The target was an SRPBCC family protein from a Chloroflexota bacterium.

Target sequence: MHIVHVATVTDTFRSAPDRIYRVLKGVAEGHGGELEWAEVIDRTGDRLLCDFWTEIQLARGHSFRFRTRETVELDPPFQLHYRHRSGPSRGLAETISIGAASSGLARVTYRAFYASPRRPFSLLFAFFAKPVAHLFMRAHYRELRRSVERSR

Starting minibinder sequence: MKLFILIFILTFDFIDKIEANGDTKEEQKKRAKEYVDQLKELAAIVAPDDKDKQEKSVSSFESNLSFVIAN

Predicted starting complex, target first:
């Protein structure tokens, strides 16, 4: 089994790092978001088993909705680790790392890695997935920014 | 974080469909255009203000499906 890097996406937020961590932890614990929300299936300490739902509203009242089952390892104070357990994305691992940047700013780094022993496409698929990950991760960062920067 | 899972979903659904239907190479190309158009619509909804990234993502996904067809 080989692990292939898919994407690294970094952005800066006008927020303290611990506020960003609390928002992301809250989403994983079922206190989240418009674009993505979670249902906690099981919990052992800092390890959650979650179903994440994502819904995109299309034209003419249709929507595109999907579910992913993931373990979330809470790594306080500034990291979260996600591992996809089933479905088409099984073998995807994601990490969010939060650090202080300049005064009043935090840097958030998303990293995605993919491993699949069952598919001949894993290396080339990860290569072609990279621009898509960058595009779609910006939508998630937009939602996060709304949650952490709304004061002022 | 989960939005880019769409590329996994669409790619594996495409593979399943072309195998189930026994598509010829021409039929596979026609079907691939339908999946590329679907990603294009989703990208425009999700990131409407970033046309350059939309185009890069759509082109990369199209290349992904072309690779699937070739193999």
């Amino acid at each position: 089994m080989h692990i292939v890097h898919v994407a690294t996406v970094t952005d800066t937020f006008r927020s303290a790092p611990d506020r960003i961590y609390r928002v992301l932890k809250g989403v994983a614990e079922g206190h989240g978001g418009e674009l993505e929300w979670a249902e906690v299936i099981d919990r052992t300490g800092d390890r959650l088993l979650c179903d994440f739902w994502t819904e995109i509203q299309l034209a003419r009242g249709h929507s595109f909705r999907f579910r992913t089952r993931e373990t979330v390892e809470l790594d306080p104070p500034f990291q979260l680790h996600y591992r996809h357990r089933s479905g088409p994305s099984r073998g995807l691992a994601e990490t969010i790392s939060i650090g202080a940047a300049s005064s009043g700013l935090a840097r958030v780094t998303y990293r995605a890695f993919y491993a699949s022993p069952r598919r001949p496409f894993s290396l080339l698929f990860a290569f072609f997935a990279k621009p898509v990950a960058h595009l779609f991760m910006r939508a998630h960062y937009r939602e996060l920014r709304r949650s952490v920067e709304r004061s002022r | 974080m989960k939005l880019f899972i769409l590329i996994f979903i669409l790619t594996f659904d495409f593979i399943d469909k072309i195998e189930a239907n026994g598509d010829t190479k021409e039929e596979q190309k026609k079907r691939a255009k339908e999946y590329v158009d679907q990603l294009k619509e989703l990208a425009a909804i999700v990131a409407p203000d970033d046309k350059d990234k939309q185009e890069k993502s759509v082109s990369s996904f199209e290349s992904n499906l072309s690779f699937v067809i070739a193999n």

Every structure and every verdict on binding below came from computation, not measurement.

Round 1 combined I7→L, F8→H, F12→Y and E41→F, giving a binder predicted to grip the target far less firmly than the template (the best design so far, initially the starting one). No reliable pose emerged. In the template, binder I7 and F8 had both rested against target F125, with F8 also meeting P88, S89, L92 and Y114. Polar histidine may have suited this greasy patch poorly, but no swap was isolated.

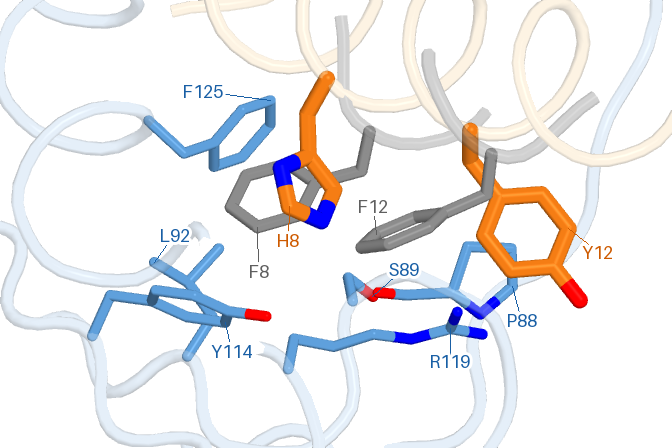
F8→H and F12→Y laid onto the template's pose near target P88, L92 and F125, with old side chains gray, new ones orange and target residues blue. Each close-up shows one of several predicted models, with close polar atoms joined by dashes; the text follows the consensus of the predictions, so the two can differ.

Round 2 made K2→N, F4→M, F12→L and L42→F, and the predicted interface was much worse. Binder K2 had formed salt bridges with target E36, E70 and E94, while F4 had lain against target V6, L92 and A133. In the variant's different pose, neither replacement held a lasting contact. Losing a positive charge beside three glutamates plausibly contributed.

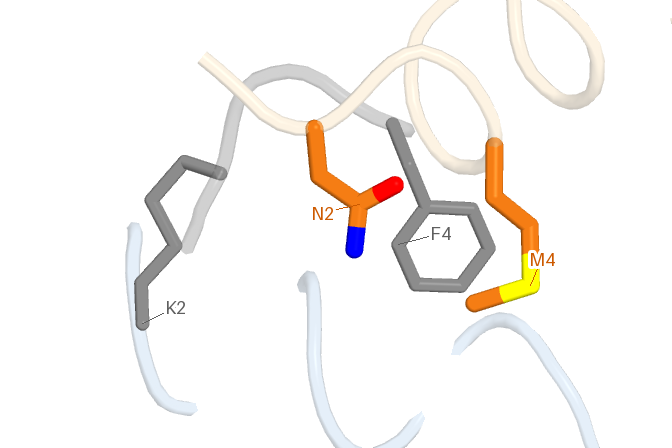
K2→N and F4→M, with the old binder laid onto the new pose and no target residue close enough to draw.

In round 3, F67→W had no appreciable effect on expected affinity, and the template stayed. The tryptophan, in the binder's third helix, kept contact with target F121 and L124 but lost F128, so the larger ring offered no evident advantage.

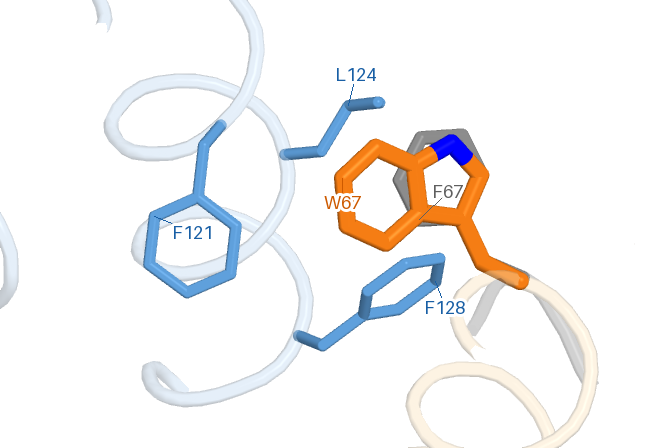
F67→W with target F121, L124 and F128.

Round 4 paired K53→I with S57→Q, and the modelled grip was far weaker. Binder I53 still touched target R138, as the lysine had. Binder S57, however, had hydrogen-bonded to the backbone of target P131 and nestled against V132 and L135. Glutamine lost that bond and V132, reaching H134 as the pose shifted.

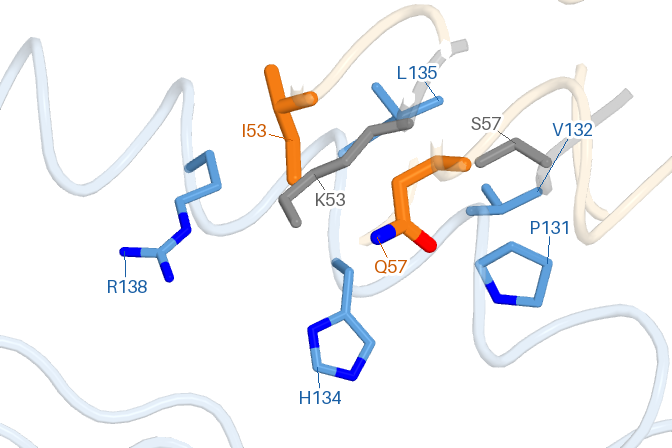
S57→Q and K53→I with target P131, V132, H134, L135 and R138.

With L6→I, I7→A, F12→W and L42→K in round 5, the computed interface was much poorer, and no dependable pose was found. Binder L6 and L42 had both leaned on target F64, and binder I7 on target F125, A129 and V132. Shrinking one hydrophobic side chain and charging another could each have been costly.

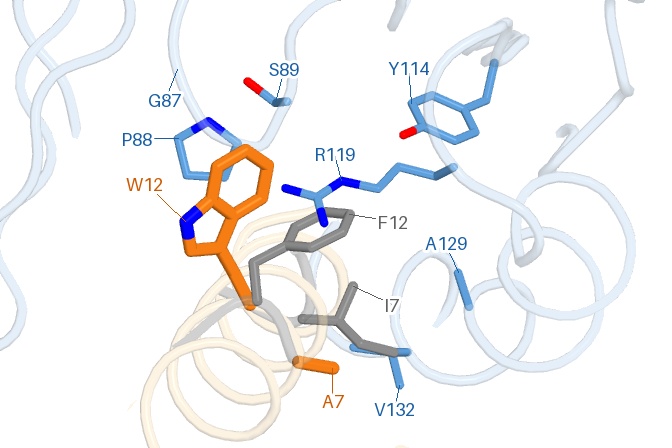
F12→W and I7→A laid onto the template's pose near target P88, R119, A129 and V132.

Round 6 introduced T11→V and A43→E, whose predicted effect on affinity was strongly detrimental. Binder residue 11 traded target F125 for F128. Binder A43 had only grazed target L135 and F136, whereas glutamate pressed against both. A carboxylate beside these nonpolar residues probably paid for shedding water, though the valine may have shared the blame.

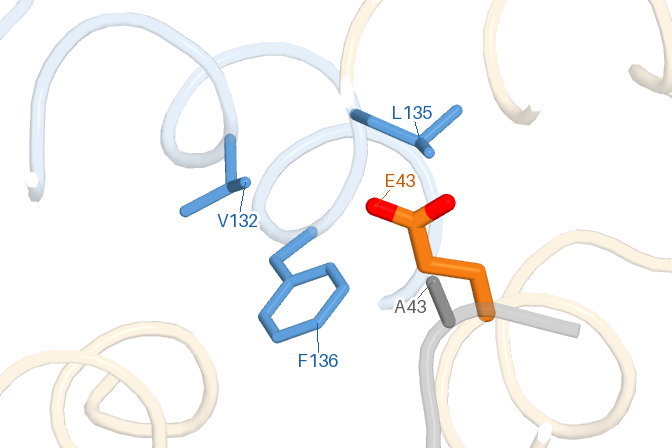
A43→E with target V132, L135 and F136.

Round 7 tested S57→Q alone, yielding a binder predicted to hold the target far less firmly. It had no trustworthy pose, but the serine's close fit against target P131, V132 and L135 suggested too little room for glutamine. This swap could have accounted for round 4 by itself.

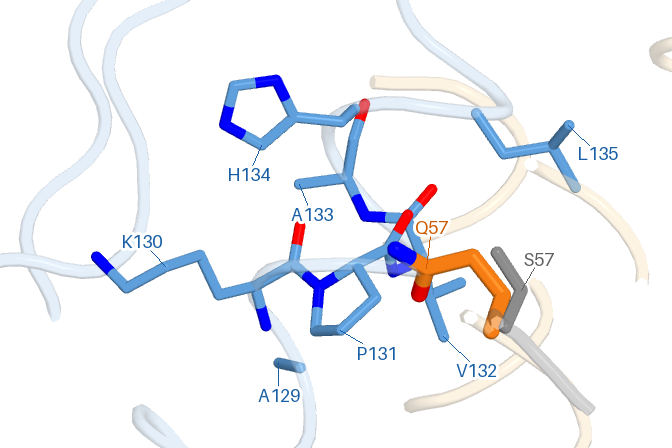
S57→Q laid onto the template's pose near target P131, V132 and L135.

Round 8 brought I5→R, F8→G, I15→L and Q54→L, and the modelled interface was far worse, with no credible pose. Binder I5 had fitted against target F66, T68, H84 and S89. Arginine put a long, charged chain there, while glycine removed the broadly contacting ring of binder F8 and may have loosened the first helix.

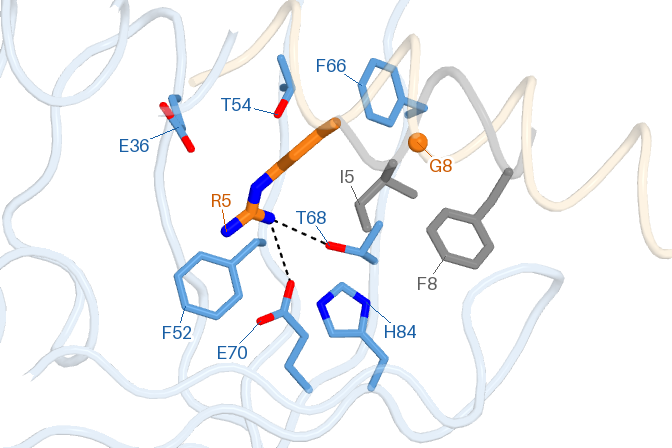
I5→R and F8→G with target residues including F66, T68, E70 and H84.

In round 9, K53→I alone had a beneficial effect on predicted affinity, and the variant became the template. The lysine, in the binder's third helix, had placed its positive charge close to target R138. Isoleucine kept that contact and added L135, presumably replacing repulsion with nonpolar packing. Elsewhere, binder E41 gained a hydrogen bond to the backbone of target A59. In round 4, the glutamine had apparently masked this benefit.

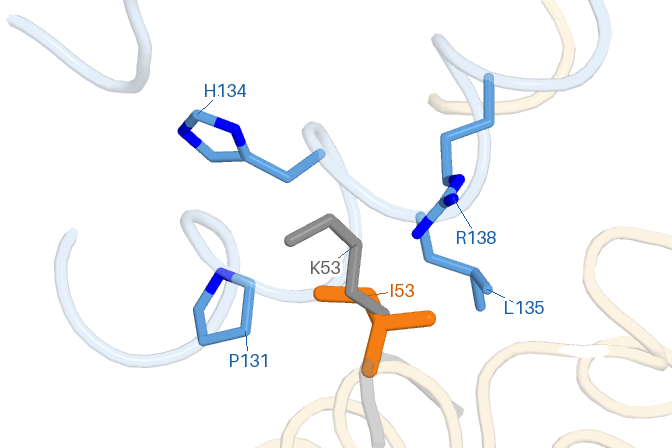
K53→I with target P131, H134, L135 and R138.

Round 10 combined Q28→M, E55→K, S57→G and N64→L, producing a firmer predicted grip, and all four were carried forward. Binder residues 28 and 55 made no persistent target contact before or after. Binder L64 touched target F125 as well as F128, a natural setting for leucine. Binder G57 gave up the hydrogen bond to target P131 and only brushed the surface, perhaps letting the helix settle more comfortably. The credit could not yet be divided.

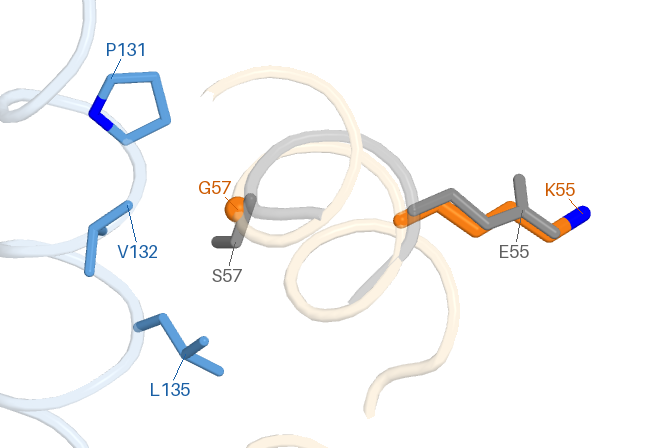
S57→G and E55→K with target P131, V132 and L135.

Round 11 made L39→F and E41→K in the second helix, and the computed interface was worse than the template's. Binder F39 extended the leucine's contact with target F136 to V132 and L135. Binder K41, however, lost the glutamate's contact with target L58 and its hydrogen bond to A59, which may have outweighed the added packing.

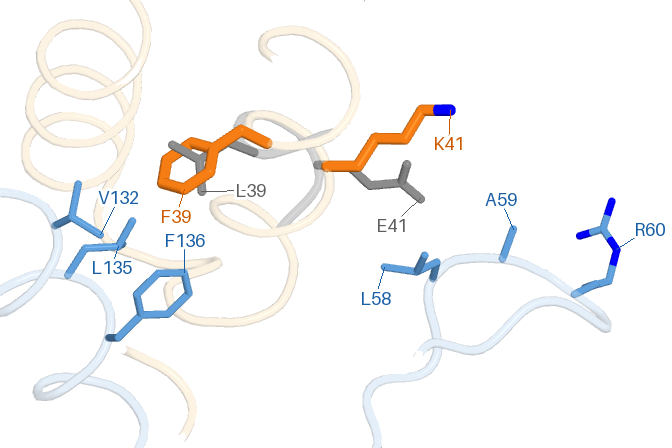
L39→F and E41→K with target L58, A59, V132, L135 and F136.

In round 12, L3→H, E41→Q, I45→T and I53→L were together highly detrimental to expected affinity. Binder H3 lost target L35 and H140, including a backbone hydrogen bond to the latter, and binder Q41 lost the bond to target A59. Binder T45 and L53 kept their predecessors' partners. Greater polarity at the hydrophobic positions 3 and 45 was one possible cause.

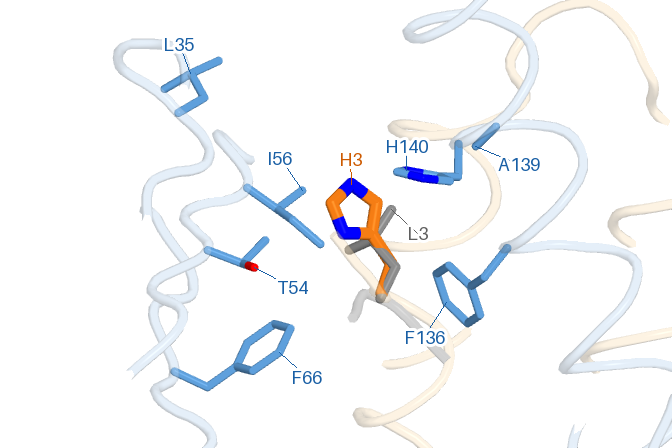
L3→H with target L35, T54, I56, F136 and H140.

Round 13 paired I45→T with A47→W, and the binder was predicted to grip far more weakly, with no convincing pose. Binder I45 had covered target I56 and L58, to which threonine offered less nonpolar surface. Binder A47, in a loop, had scarcely reached target L135, and tryptophan may have been too bulky there.

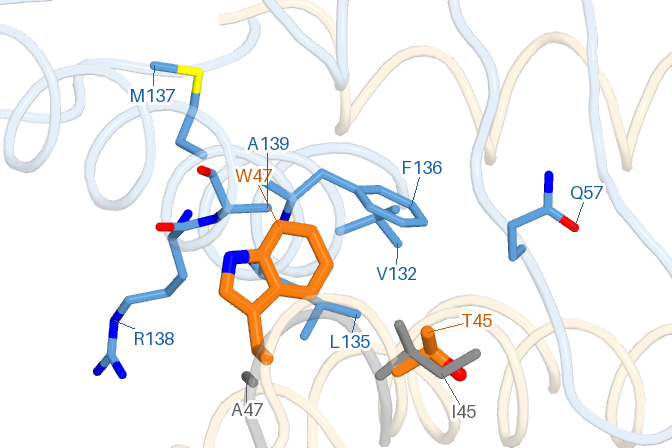
I45→T and A47→W laid onto the template's pose near target Q57, L135 and R138.

With I18→A and L39→F in round 14, the predicted interface improved, and both entered the template. Binder residue 18 had no stable target contact in either form, while binder F39 added target V132 to F136. The N-terminus also rearranged: binder M1 gained a backbone hydrogen bond to target Y110, and binder K2 exchanged a salt bridge with target E94 for one with E36. The ring's extra packing was a plausible, though unisolated, source of the gain, and cast further suspicion on E41→K in round 11.

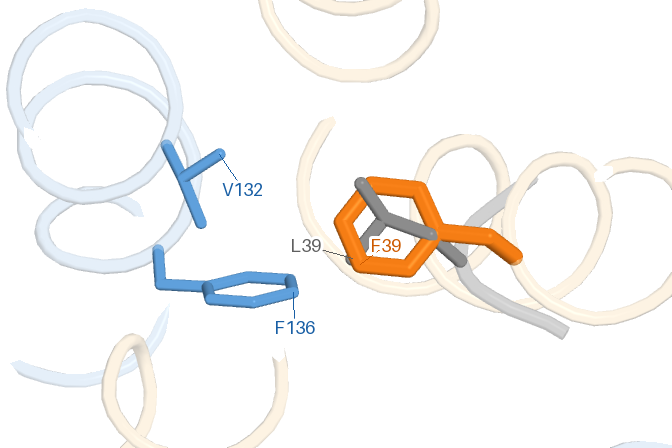
L39→F with target V132 and F136.

Round 15 made the reversion G57→S, with a sharply detrimental effect on modelled affinity. Serine restored the hydrogen bond to target P131 and the contacts with V132 and L135. Yet binder M1 and L3 lost their backbone hydrogen bonds to target Y110 and H140, respectively. Even a small side chain here seemed to disturb the wider fit, consistent with the glutamine's poor showing.

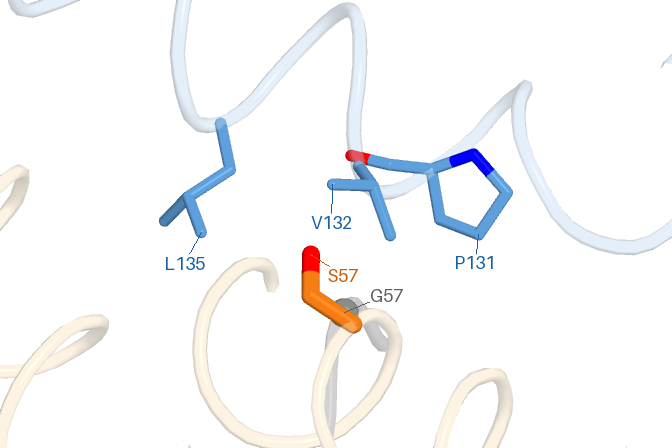
G57→S with target P131, V132 and L135.

In round 16, V46→I gave a far looser predicted grip. Isoleucine kept the valine's contacts with target L135 and F136 and its backbone hydrogen bond to R142, but lost A139. Binder M1 again lost its hold on target Y110 and Y141. The extra carbon may have overfilled a snug site, although the local contacts hardly explained so large a drop.

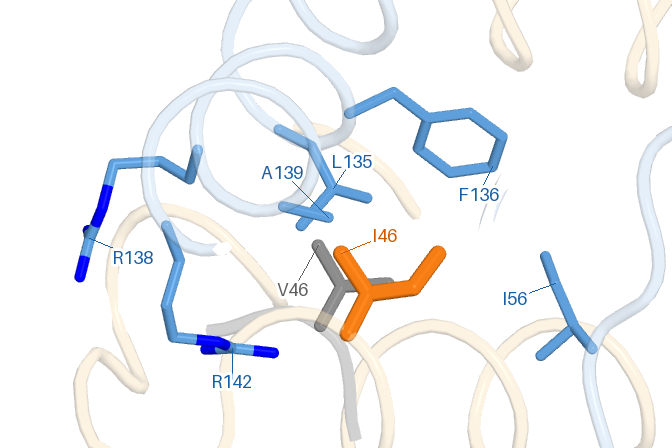
V46→I with target L135, F136, A139 and R142.

The best design was therefore that of round 14, predicted to bind far better than the start. It carried I18→A, Q28→M, L39→F, K53→I, E55→K, S57→G and N64→L.

Final sequence: MKLFILIFILTFDFIDKAEANGDTKEEMKKRAKEYVDQFKELAAIVAPDDKDIQKKGVSSFESLLSFVIAN

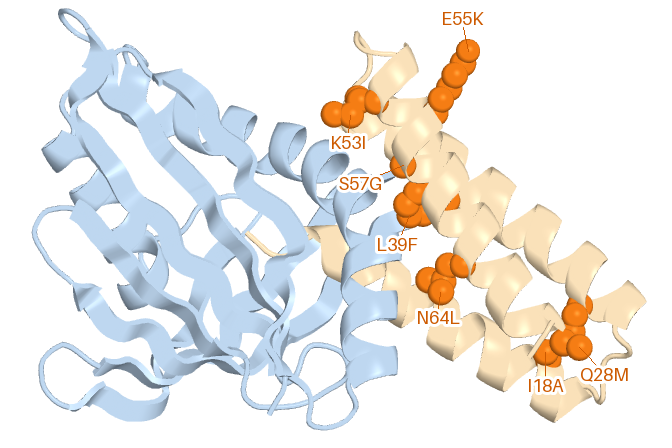
The whole final complex, with the target pale blue, the binder pale orange and side chains that differ from the start as orange spheres.

Overall, the predictions favored a largely hydrophobic binder face. Binder residues 3 to 8 carried its core, with aliphatic and aromatic side chains against target F64, F66, L92, F125, V132 and F136. Ahead of them, binder M1 met target Y110 and H140, and binder K2 supplied a positive charge to target E36 and E70. In the second helix, the preferred designs had F39, L42, I45 and a compact V46 against target I56, L58, V132 and F136, with binder E41 bonding to the backbone of target A59. In the third, they had isoleucine at 53, glycine at 57, and hydrophobic residues at 64 and 67 near target F128.

Single swaps argued against a positive charge beside target R138, serine or glutamine at binder position 57, and extra bulk at 46. Combined swaps suggested, less certainly, avoiding polar or charged residues on the hydrophobic face and keeping binder K2 and E41.